# Nanobody design against Bacillaceae acylphosphatase

Target acylphosphatase: MKTLHIIVNGRVQEVGFRFHAQMMASANDLTGWVKNREDGSVEIMAQGENKQLEDFLKDLKKGNRYAKVDDMSVKGELHSETFSEFKIVH

Starting nanobody (numbered sequentially): ELQLVESGGGLVQAGGSLTVSCAASGFTFSGSKNHWSRQAPGKERELVATIKPDGKTYYADTVKGRFTISRDNAKNTLYLQMNSLKPEDTAMYYCARLEKSGGYTFYWGQGTQVTVSG

Predicted complex (target, then binder):
């Protein structure tokens, strides 16, 4: 089990991207959270198995009908915190 | 064809209860993750509840303790029981099924309107 800290840049706020991220996390059996940052990016903490995390990153890069992902920063986290679900945080 | 049809929406007083349902044709709810989401006017759609194939459930914090997702496999019907309704619960409610064949695709219904007054 691994935790990734992800920053997504592009046209990704107010276009349903957080809901897209939450549904894709559910599809990949991931826990964590997603929130909008004040700089216009979307911040994600995603926790799960390596294969599911890789598939999740691919799903995020695709975006959705209205979202356009320009760039993603991905870092491994050494935190021991365990998440029980994948939440949208405000 | 694949079809999801929500029903049971309507007008209810604050503090009241309502159950919405979702009938599926062309596939079964058993064996996959099933969801309820909602969208209020001017708001982004939000996930409300999930039921997994093993029966485990998850709820958005805004509805925990008030809403219950369930599934009747014999009737191929998904339910959302909503208790202690608030005006903030006013939304179009959508059911969804995750399709995992060849990739991840969500199938959504057309929605049923729930309006909470008072």

All structures here are predicted, and every outcome is computed from their interfaces rather than measured.

## Round 1: Y58N/L98I/Y104L

Against the starting design, Y58N/L98I/Y104L is computed to be neutral and is not kept. In CDR3, Ile98 rests on target Ala27 as leucine does, while Leu104 reaches Met24 as well as Ala27. Binder Lys100 gains polar links to target Asn28 and Asp55. In CDR2, the smaller Asn58 gives up packing against target Glu85, which may offset these gains.

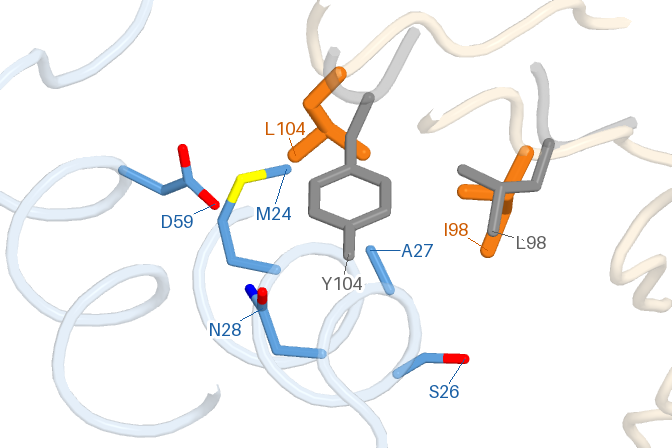
Y104L and L98I near target Met24, Ala27 and Asn28, with old side chains gray, new ones orange and target residues blue. Only one of the repeated predictions is pictured each time, with dashes for its possible hydrogen bonds; only those that persist from model to model count as bonds in the text.

## Round 2: Y58F/Y104S/F106M

Y58F/Y104S/F106M is also computed to be neutral, so the current lead stands. Ser104 trades contact with target Ala27 for Met24 and hydrogen bonds to Asp59, and binder Lys100 again engages target Asn28 and Asp55. However, Met106 covers only Met23 of the target's Met23, Met24 and Ala27 patch, and Phe58 leaves target Glu85. New polar contacts may balance the lost packing.

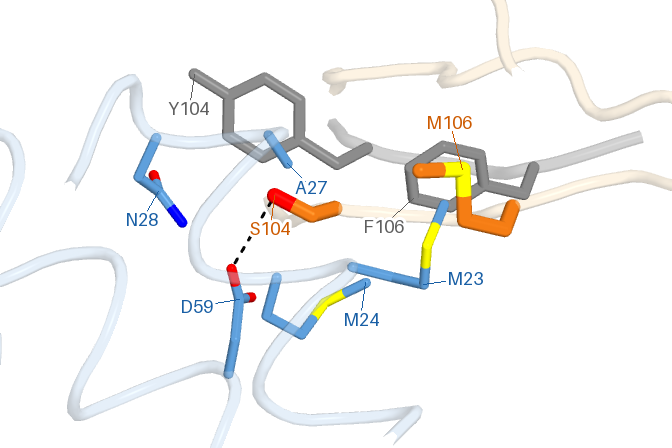
Y104S and F106M beside target Met23, Met24, Ala27 and Asp59.

## Round 3: K33Y/L98W/F106T

The combination K33Y/L98W/F106T is computed to be unfavorable. In the current lead, Lys33 of CDR1 forms a salt bridge with target Asp29 and a hydrogen bond to the Ser26 backbone. Tyrosine lacks that charge, tryptophan adds bulk beside target Ala27, and threonine offers less nonpolar surface than phenylalanine. Any of these could matter, but the variant cannot be placed reliably.

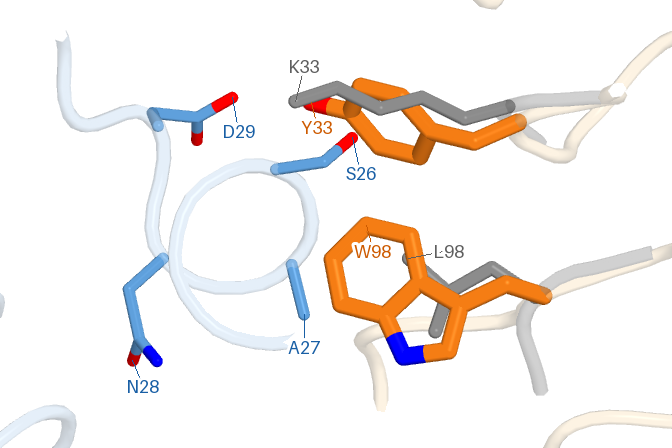
K33Y and L98W laid onto the current lead's pose, near target Ser26, Ala27 and Asp29.

## Round 4: L98F/K100R/F106Y

L98F/K100R/F106Y, all within CDR3, is computed to be unfavorable. Each original side chain lies on or near target Ala27, and each replacement is larger. Crowding against this helix is plausible, although the prediction gives no dependable pose in which to check it.

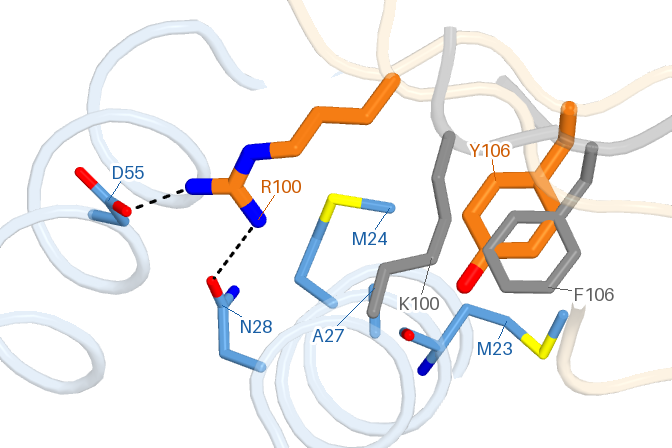
F106Y and K100R with target Met23, Met24, Ala27 and Asp55.

## Round 5: Y59S/L98I/F106L

The effect of Y59S/L98I/F106L is computed to be neutral, leaving the current lead in place. Leu106 only grazes target Met23, binder Trp108 loses its packing there, and Ser59 drops a marginal contact with target Glu85. Ile98 now touches target Met23 as well as Ala27, perhaps making up some of the lost hydrophobic cover.

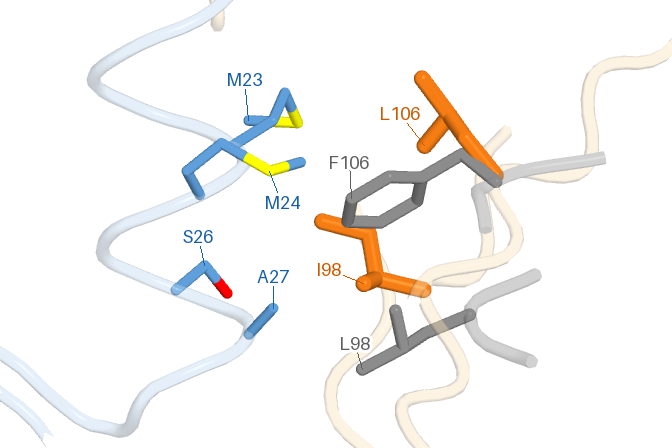
L98I and F106L against target Met23, Met24 and Ala27.

## Round 6: K33L/Y59K/K100I

K33L/Y59K/K100I is computed to be strongly unfavorable, and no trustworthy pose emerges. In the current lead, Tyr59 and Lys100 only brush the target, whereas Lys33 pairs with target Asp29. Leucine cannot form that salt bridge, making it a likely contributor, though its effect is not isolated.

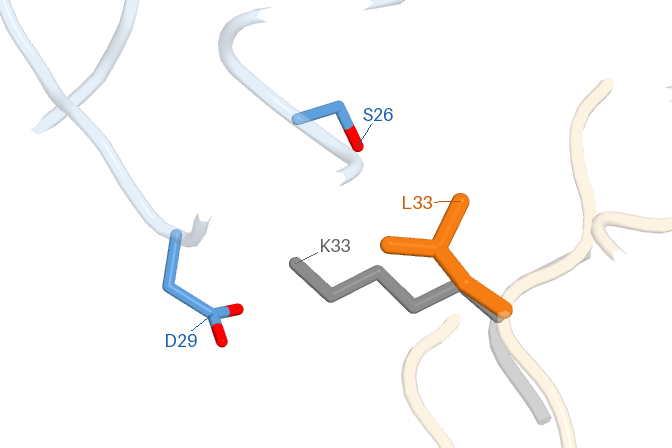
K33L superimposed on the current lead's pose, beside target Ser26 and Asp29.

## Round 7: K33H/L98W/K100Y

Together, the substitutions K33H/L98W/K100Y are computed to be strongly unfavorable. Histidine is shorter than lysine and mostly uncharged, so it is probably a poor partner for target Asp29. The other changes put large rings at positions next to target Ala27. The variant's placement is too uncertain to assign new contacts.

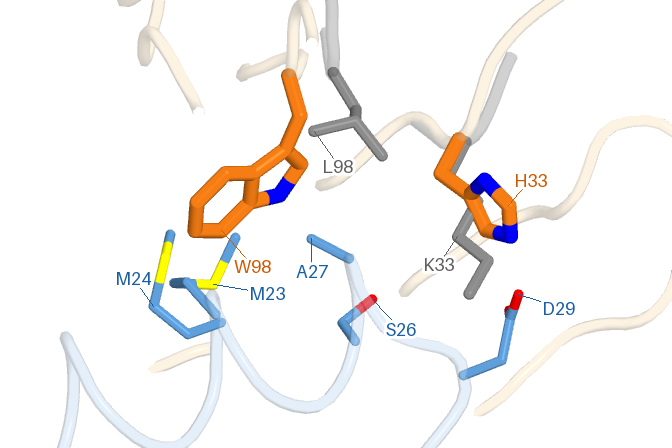
K33H and L98W overlaid on the current lead's pose, near target Met23, Ala27 and Asp29.

## Round 8: K33F/F106V

The pair K33F/F106V is computed to be unfavorable. It removes both the charge facing target Asp29 and the ring spanning target Met23, Met24 and Ala27. Either loss could account for the result, and there is no reliable model of the complex to consult.

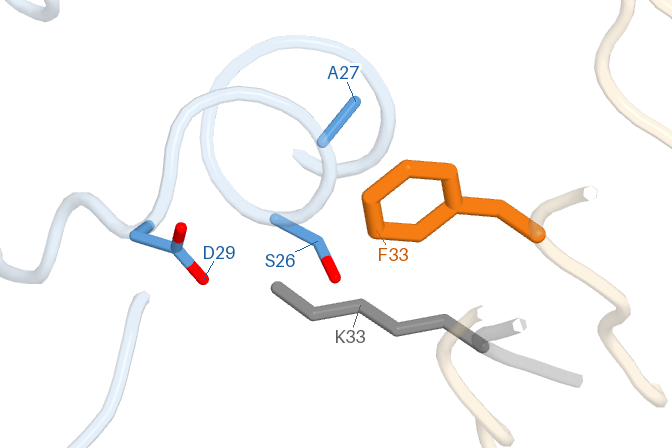
K33F with target Ser26, Ala27 and Asp29.

## Round 9: K33Y/S101G/F106L

K33Y/S101G/F106L is computed to be unfavorable, again without a well-defined pose. Binder Ser101 has no lasting target contact to lose, and Leu106 is tolerated in the round 5 combination. By inference, losing the bonds from Lys33 to target Ser26 and Asp29 is the likeliest cause.

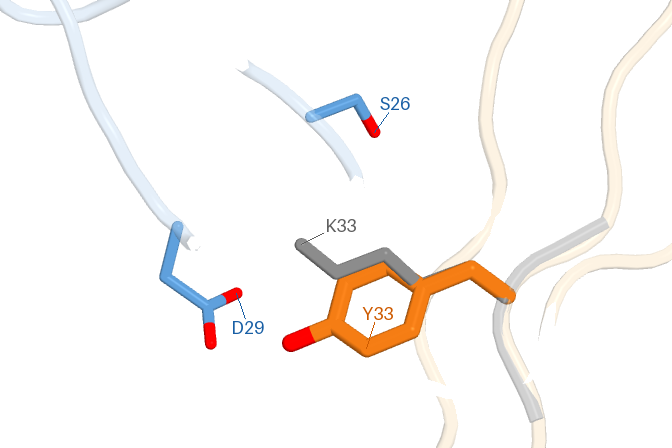
K33Y placed on the current lead's pose, next to target Ser26 and Asp29.

## Round 10: Y58R/G103T/F106Y

Y58R/G103T/F106Y is computed to be favorable and becomes the current lead. Where Gly103 makes no stable contact, Thr103 lies against target Lys58 and Lys62 and hydrogen-bonds to the latter. Threonine suits lysine neighbors, offering a methyl for their carbon chains and a hydroxyl for an amine. Binder Lys100 also gains a salt bridge to target Asp55, and binder Tyr104 a backbone hydrogen bond to target Asp59.

Meanwhile, Tyr106 keeps target Met23 and Met24 but loses Ala27, and Arg58 exchanges packing on target Glu85 for glancing contacts. The wider CDR3 footprint plausibly explains the gain, but no single substitution can take the credit.

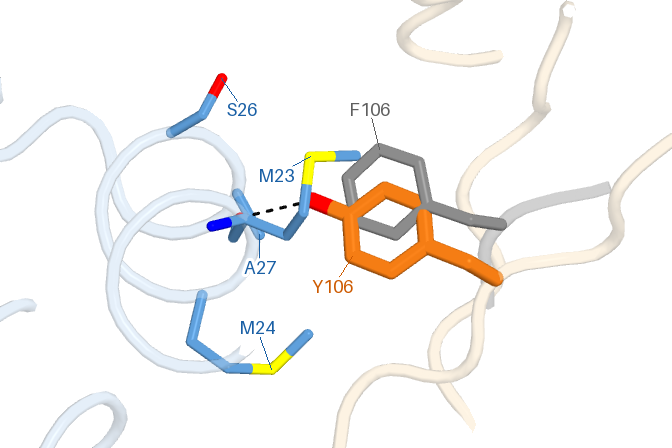
F106Y facing target Met23, Met24 and Ala27.

## Round 11: T103K/Y104R/Y106L

Relative to the new lead, T103K/Y104R/Y106L is computed to be unfavorable. Lys103 finds a salt bridge with target Asp55 but abandons Lys58 and Lys62. Tyr104 spreads across target Met24, Ala27, Asn28 and Asp59, whereas Arg104 merely skims Met24. Leu106 holds only target Met23. Binder Lys100 also loses target Asp55, so the new ion pair appears to do little to repay the lost packing.

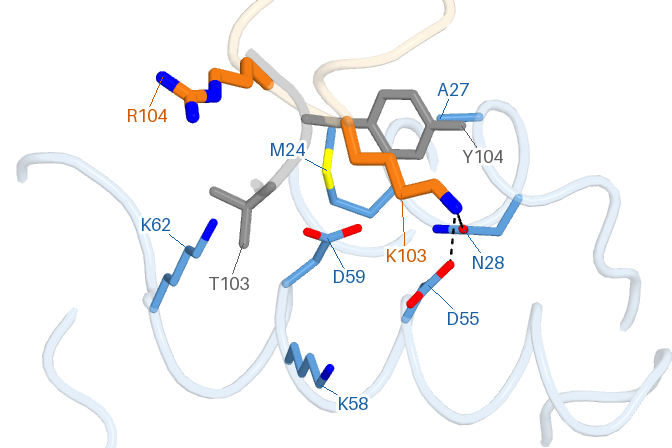
Y104R and T103K among target Met24, Asp55, Lys58, Asp59 and Lys62.

## Round 12: K33H/H35K/Y106F

K33H/H35K/Y106F is computed to be strongly unfavorable. In the current lead, Lys33 bonds to target Asp29 and the Ala27 backbone, while His35 sits on target Met23 and hydrogen-bonds to Ser26. The swap would move the positive charge away from an acid and toward a nonpolar surface. With no credible pose, that explanation remains tentative.

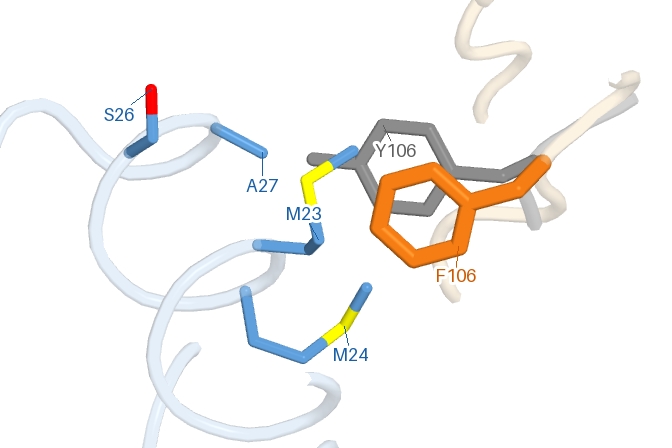
Y106F near target Met23, Met24 and Ala27.

## Round 13: N34M/R58K/Y106F

The set N34M/R58K/Y106F is computed to be neutral and is not carried forward. Phe106 regains target Ala27, binder Lys58 stays peripheral, and position 34 has no persistent target contact before or after. Possibly offsetting the recovered packing, binder Lys33, Thr50 and Lys100 lose polar links to target Ala27, Ser26 and Asp55, respectively.

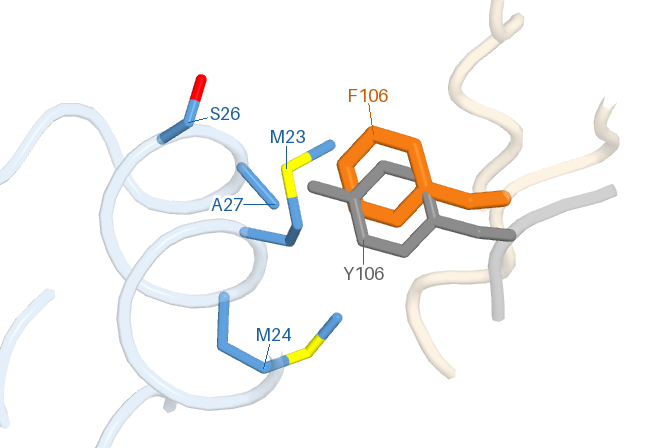
Y106F alongside target Met23, Met24, Ser26 and Ala27.

## Round 14: E99Y/G102P/Y106F

E99Y/G102P/Y106F is computed to be strongly favorable, and all three substitutions enter the current lead. Phe106 again adds target Ala27 to Met23 and Met24, but it does the same in round 13 without a net gain. Binder positions 99 and 102 make no consistent target contact in either form, so contacts alone do not explain the size of the improvement. Proline may stiffen CDR3 in a useful shape, and replacing Glu99 may ease long-range repulsion from the target's acidic residues.

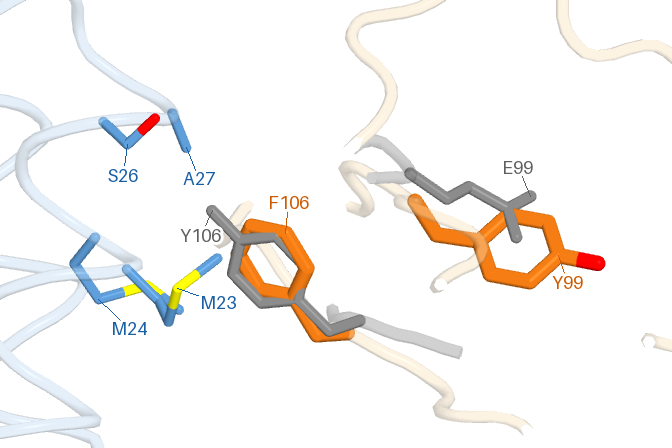
Y106F and E99Y, shown with target Met23, Met24 and Ala27.

## Round 15: T50D/R58P/L98M

On this updated lead, T50D/R58P/L98M is computed to be strongly unfavorable. Asp50 preserves the hydrogen bond to target Ser26, Met98 still meets target Ala27, and Pro58 sheds only faint contacts. Nearby, binder His35 loses its bond to target Ser26 and binder Phe106 leaves target Ala27, although Tyr104 gains a bond to that alanine's backbone. Burying a charge at position 50 or straining CDR2 with proline could add costs that these contacts do not show.

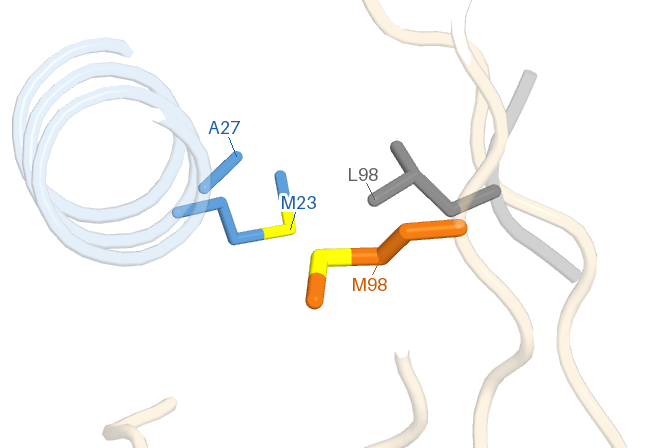
L98M beside target Met23 and Ala27.

## Round 16: K33H/Y59H/L98F

The outcome of K33H/Y59H/L98F is computed to be strongly unfavorable. His33 hardly reaches the target, losing lysine's salt bridge to Asp29 and hydrogen bond to the Ala27 backbone. Phe98 stays on target Ala27, and His59 loses only a slight touch on target Glu85. Binder Leu47, Thr103 and Tyr104 also lose contacts, suggesting a wider loosening that would fit an anchoring role for Lys33.

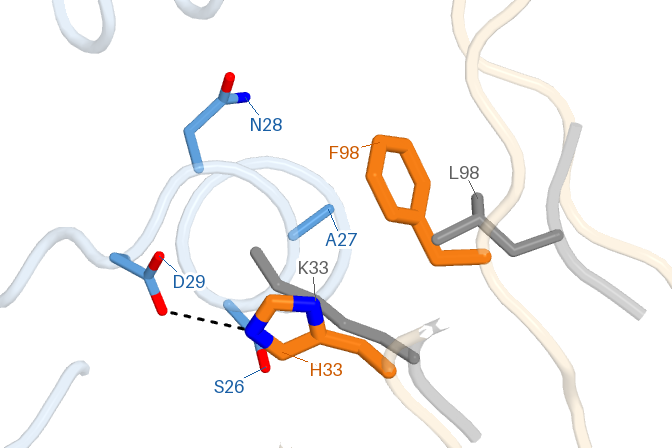
K33H and L98F near target Ser26, Ala27 and Asp29.

## Round 17: R58N/Y104F/T105R

R58N/Y104F/T105R is computed to be strongly unfavorable. Thr105 hydrogen-bonds to target Lys62, whereas Arg105 brings a like charge close to it. Phe104 retains target Ala27 and Asn28 but loses packing on Met24 and Asp59, along with backbone bonds to Asp59 and Lys62. Binder Asn58 remains marginal. Repulsion may push CDR3 off this helix, though the missing tyrosine hydroxyl could also contribute.

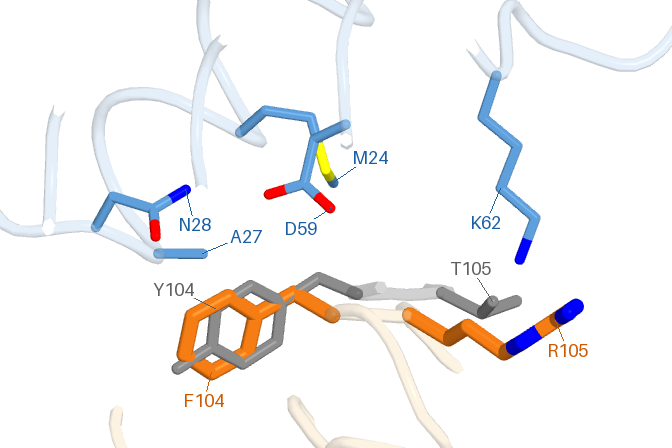
Y104F and T105R with target Met24, Asn28, Asp59 and Lys62.

## Round 18: R58K/S101G

The pair R58K/S101G is computed to be favorable and joins the current lead. Like arginine, binder Lys58 only brushes target Thr31 and Ser84, and position 101 still has no regular partner. Binder Lys100 even loses its salt bridge to target Asp55, so the contacts do not explain the gain. Glycine may let the loop turn more easily beside Pro102.

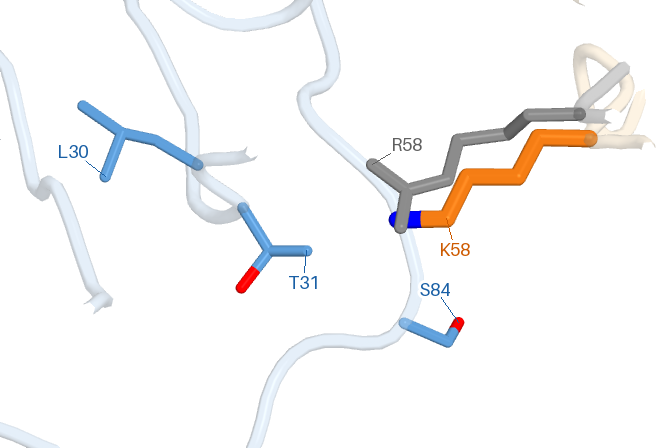
R58K near target Leu30, Thr31 and Ser84.

## Round 19: K33F/H35S/P102E

K33F/H35S/P102E is computed to be strongly unfavorable. Phe33 rests on target Ser26 and Ala27 but cannot pair with Asp29, while Ser35 keeps target Met23 and loses the bond to Ser26. Glu102, like proline, stays clear of the target but may leave the loop less constrained. New polar contacts from binder Lys100 and Tyr104 apparently fail to compensate for these changes and for Phe106 slipping off target Ala27.

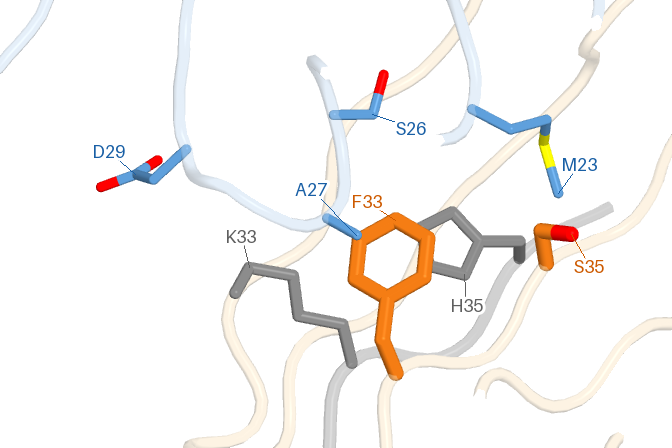
K33F and H35S facing target Met23, Ser26, Ala27 and Asp29.

## Final design

The best design is the round 18 lead, which carries Y58K/E99Y/S101G/G102P/G103T, with position 106 back to phenylalanine. Compared with the start it is computed to be strongly favorable, and its interface is predicted with confidence.

Final sequence: ELQLVESGGGLVQAGGSLTVSCAASGFTFSGSKNHWSRQAPGKERELVATIKPDGKTKYADTVKGRFTISRDNAKNTLYLQMNSLKPEDTAMYYCARLYKGPTYTFYWGQGTQVTVSG

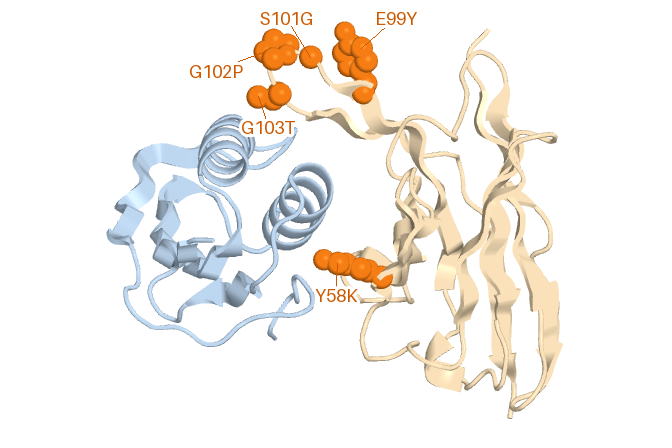
The final complex, with the target pale blue, the binder pale orange and side chains that differ from the start as orange spheres.

## What this target wants from a binder

The predictions favor hydrophobic cover over the target helix bearing Phe19, Met23, Met24 and Ala27. Binder Leu98, Tyr104 and Phe106 supply it, together with framework Ser37, Arg45, Leu47 and Trp108. These framework positions are untested, as are the salt bridges from binder Glu44, Lys52 and Asp61 to target Arg18, Asp29 and Lys87.

At the end of that helix, the models favor a long, positive side chain at binder position 33 for target Asp29, with binder His35 bonding to target Ser26. Every variant replacing Lys33 is computed to be unfavorable, though none changes it alone.

Toward target Lys58, Asp59 and Lys62, the predictions prefer uncharged hydrogen-bonding residues: binder Thr103, Tyr104 and Thr105. They also favor the combinations bringing in Tyr99, Gly101 and Pro102, possibly through loop shape.

The changes to avoid, each seen only in unfavorable combinations, are aromatic rings at binder position 98, positive charges at 103 to 105, replacement of Lys33 or His35, and Asp50 together with Pro58.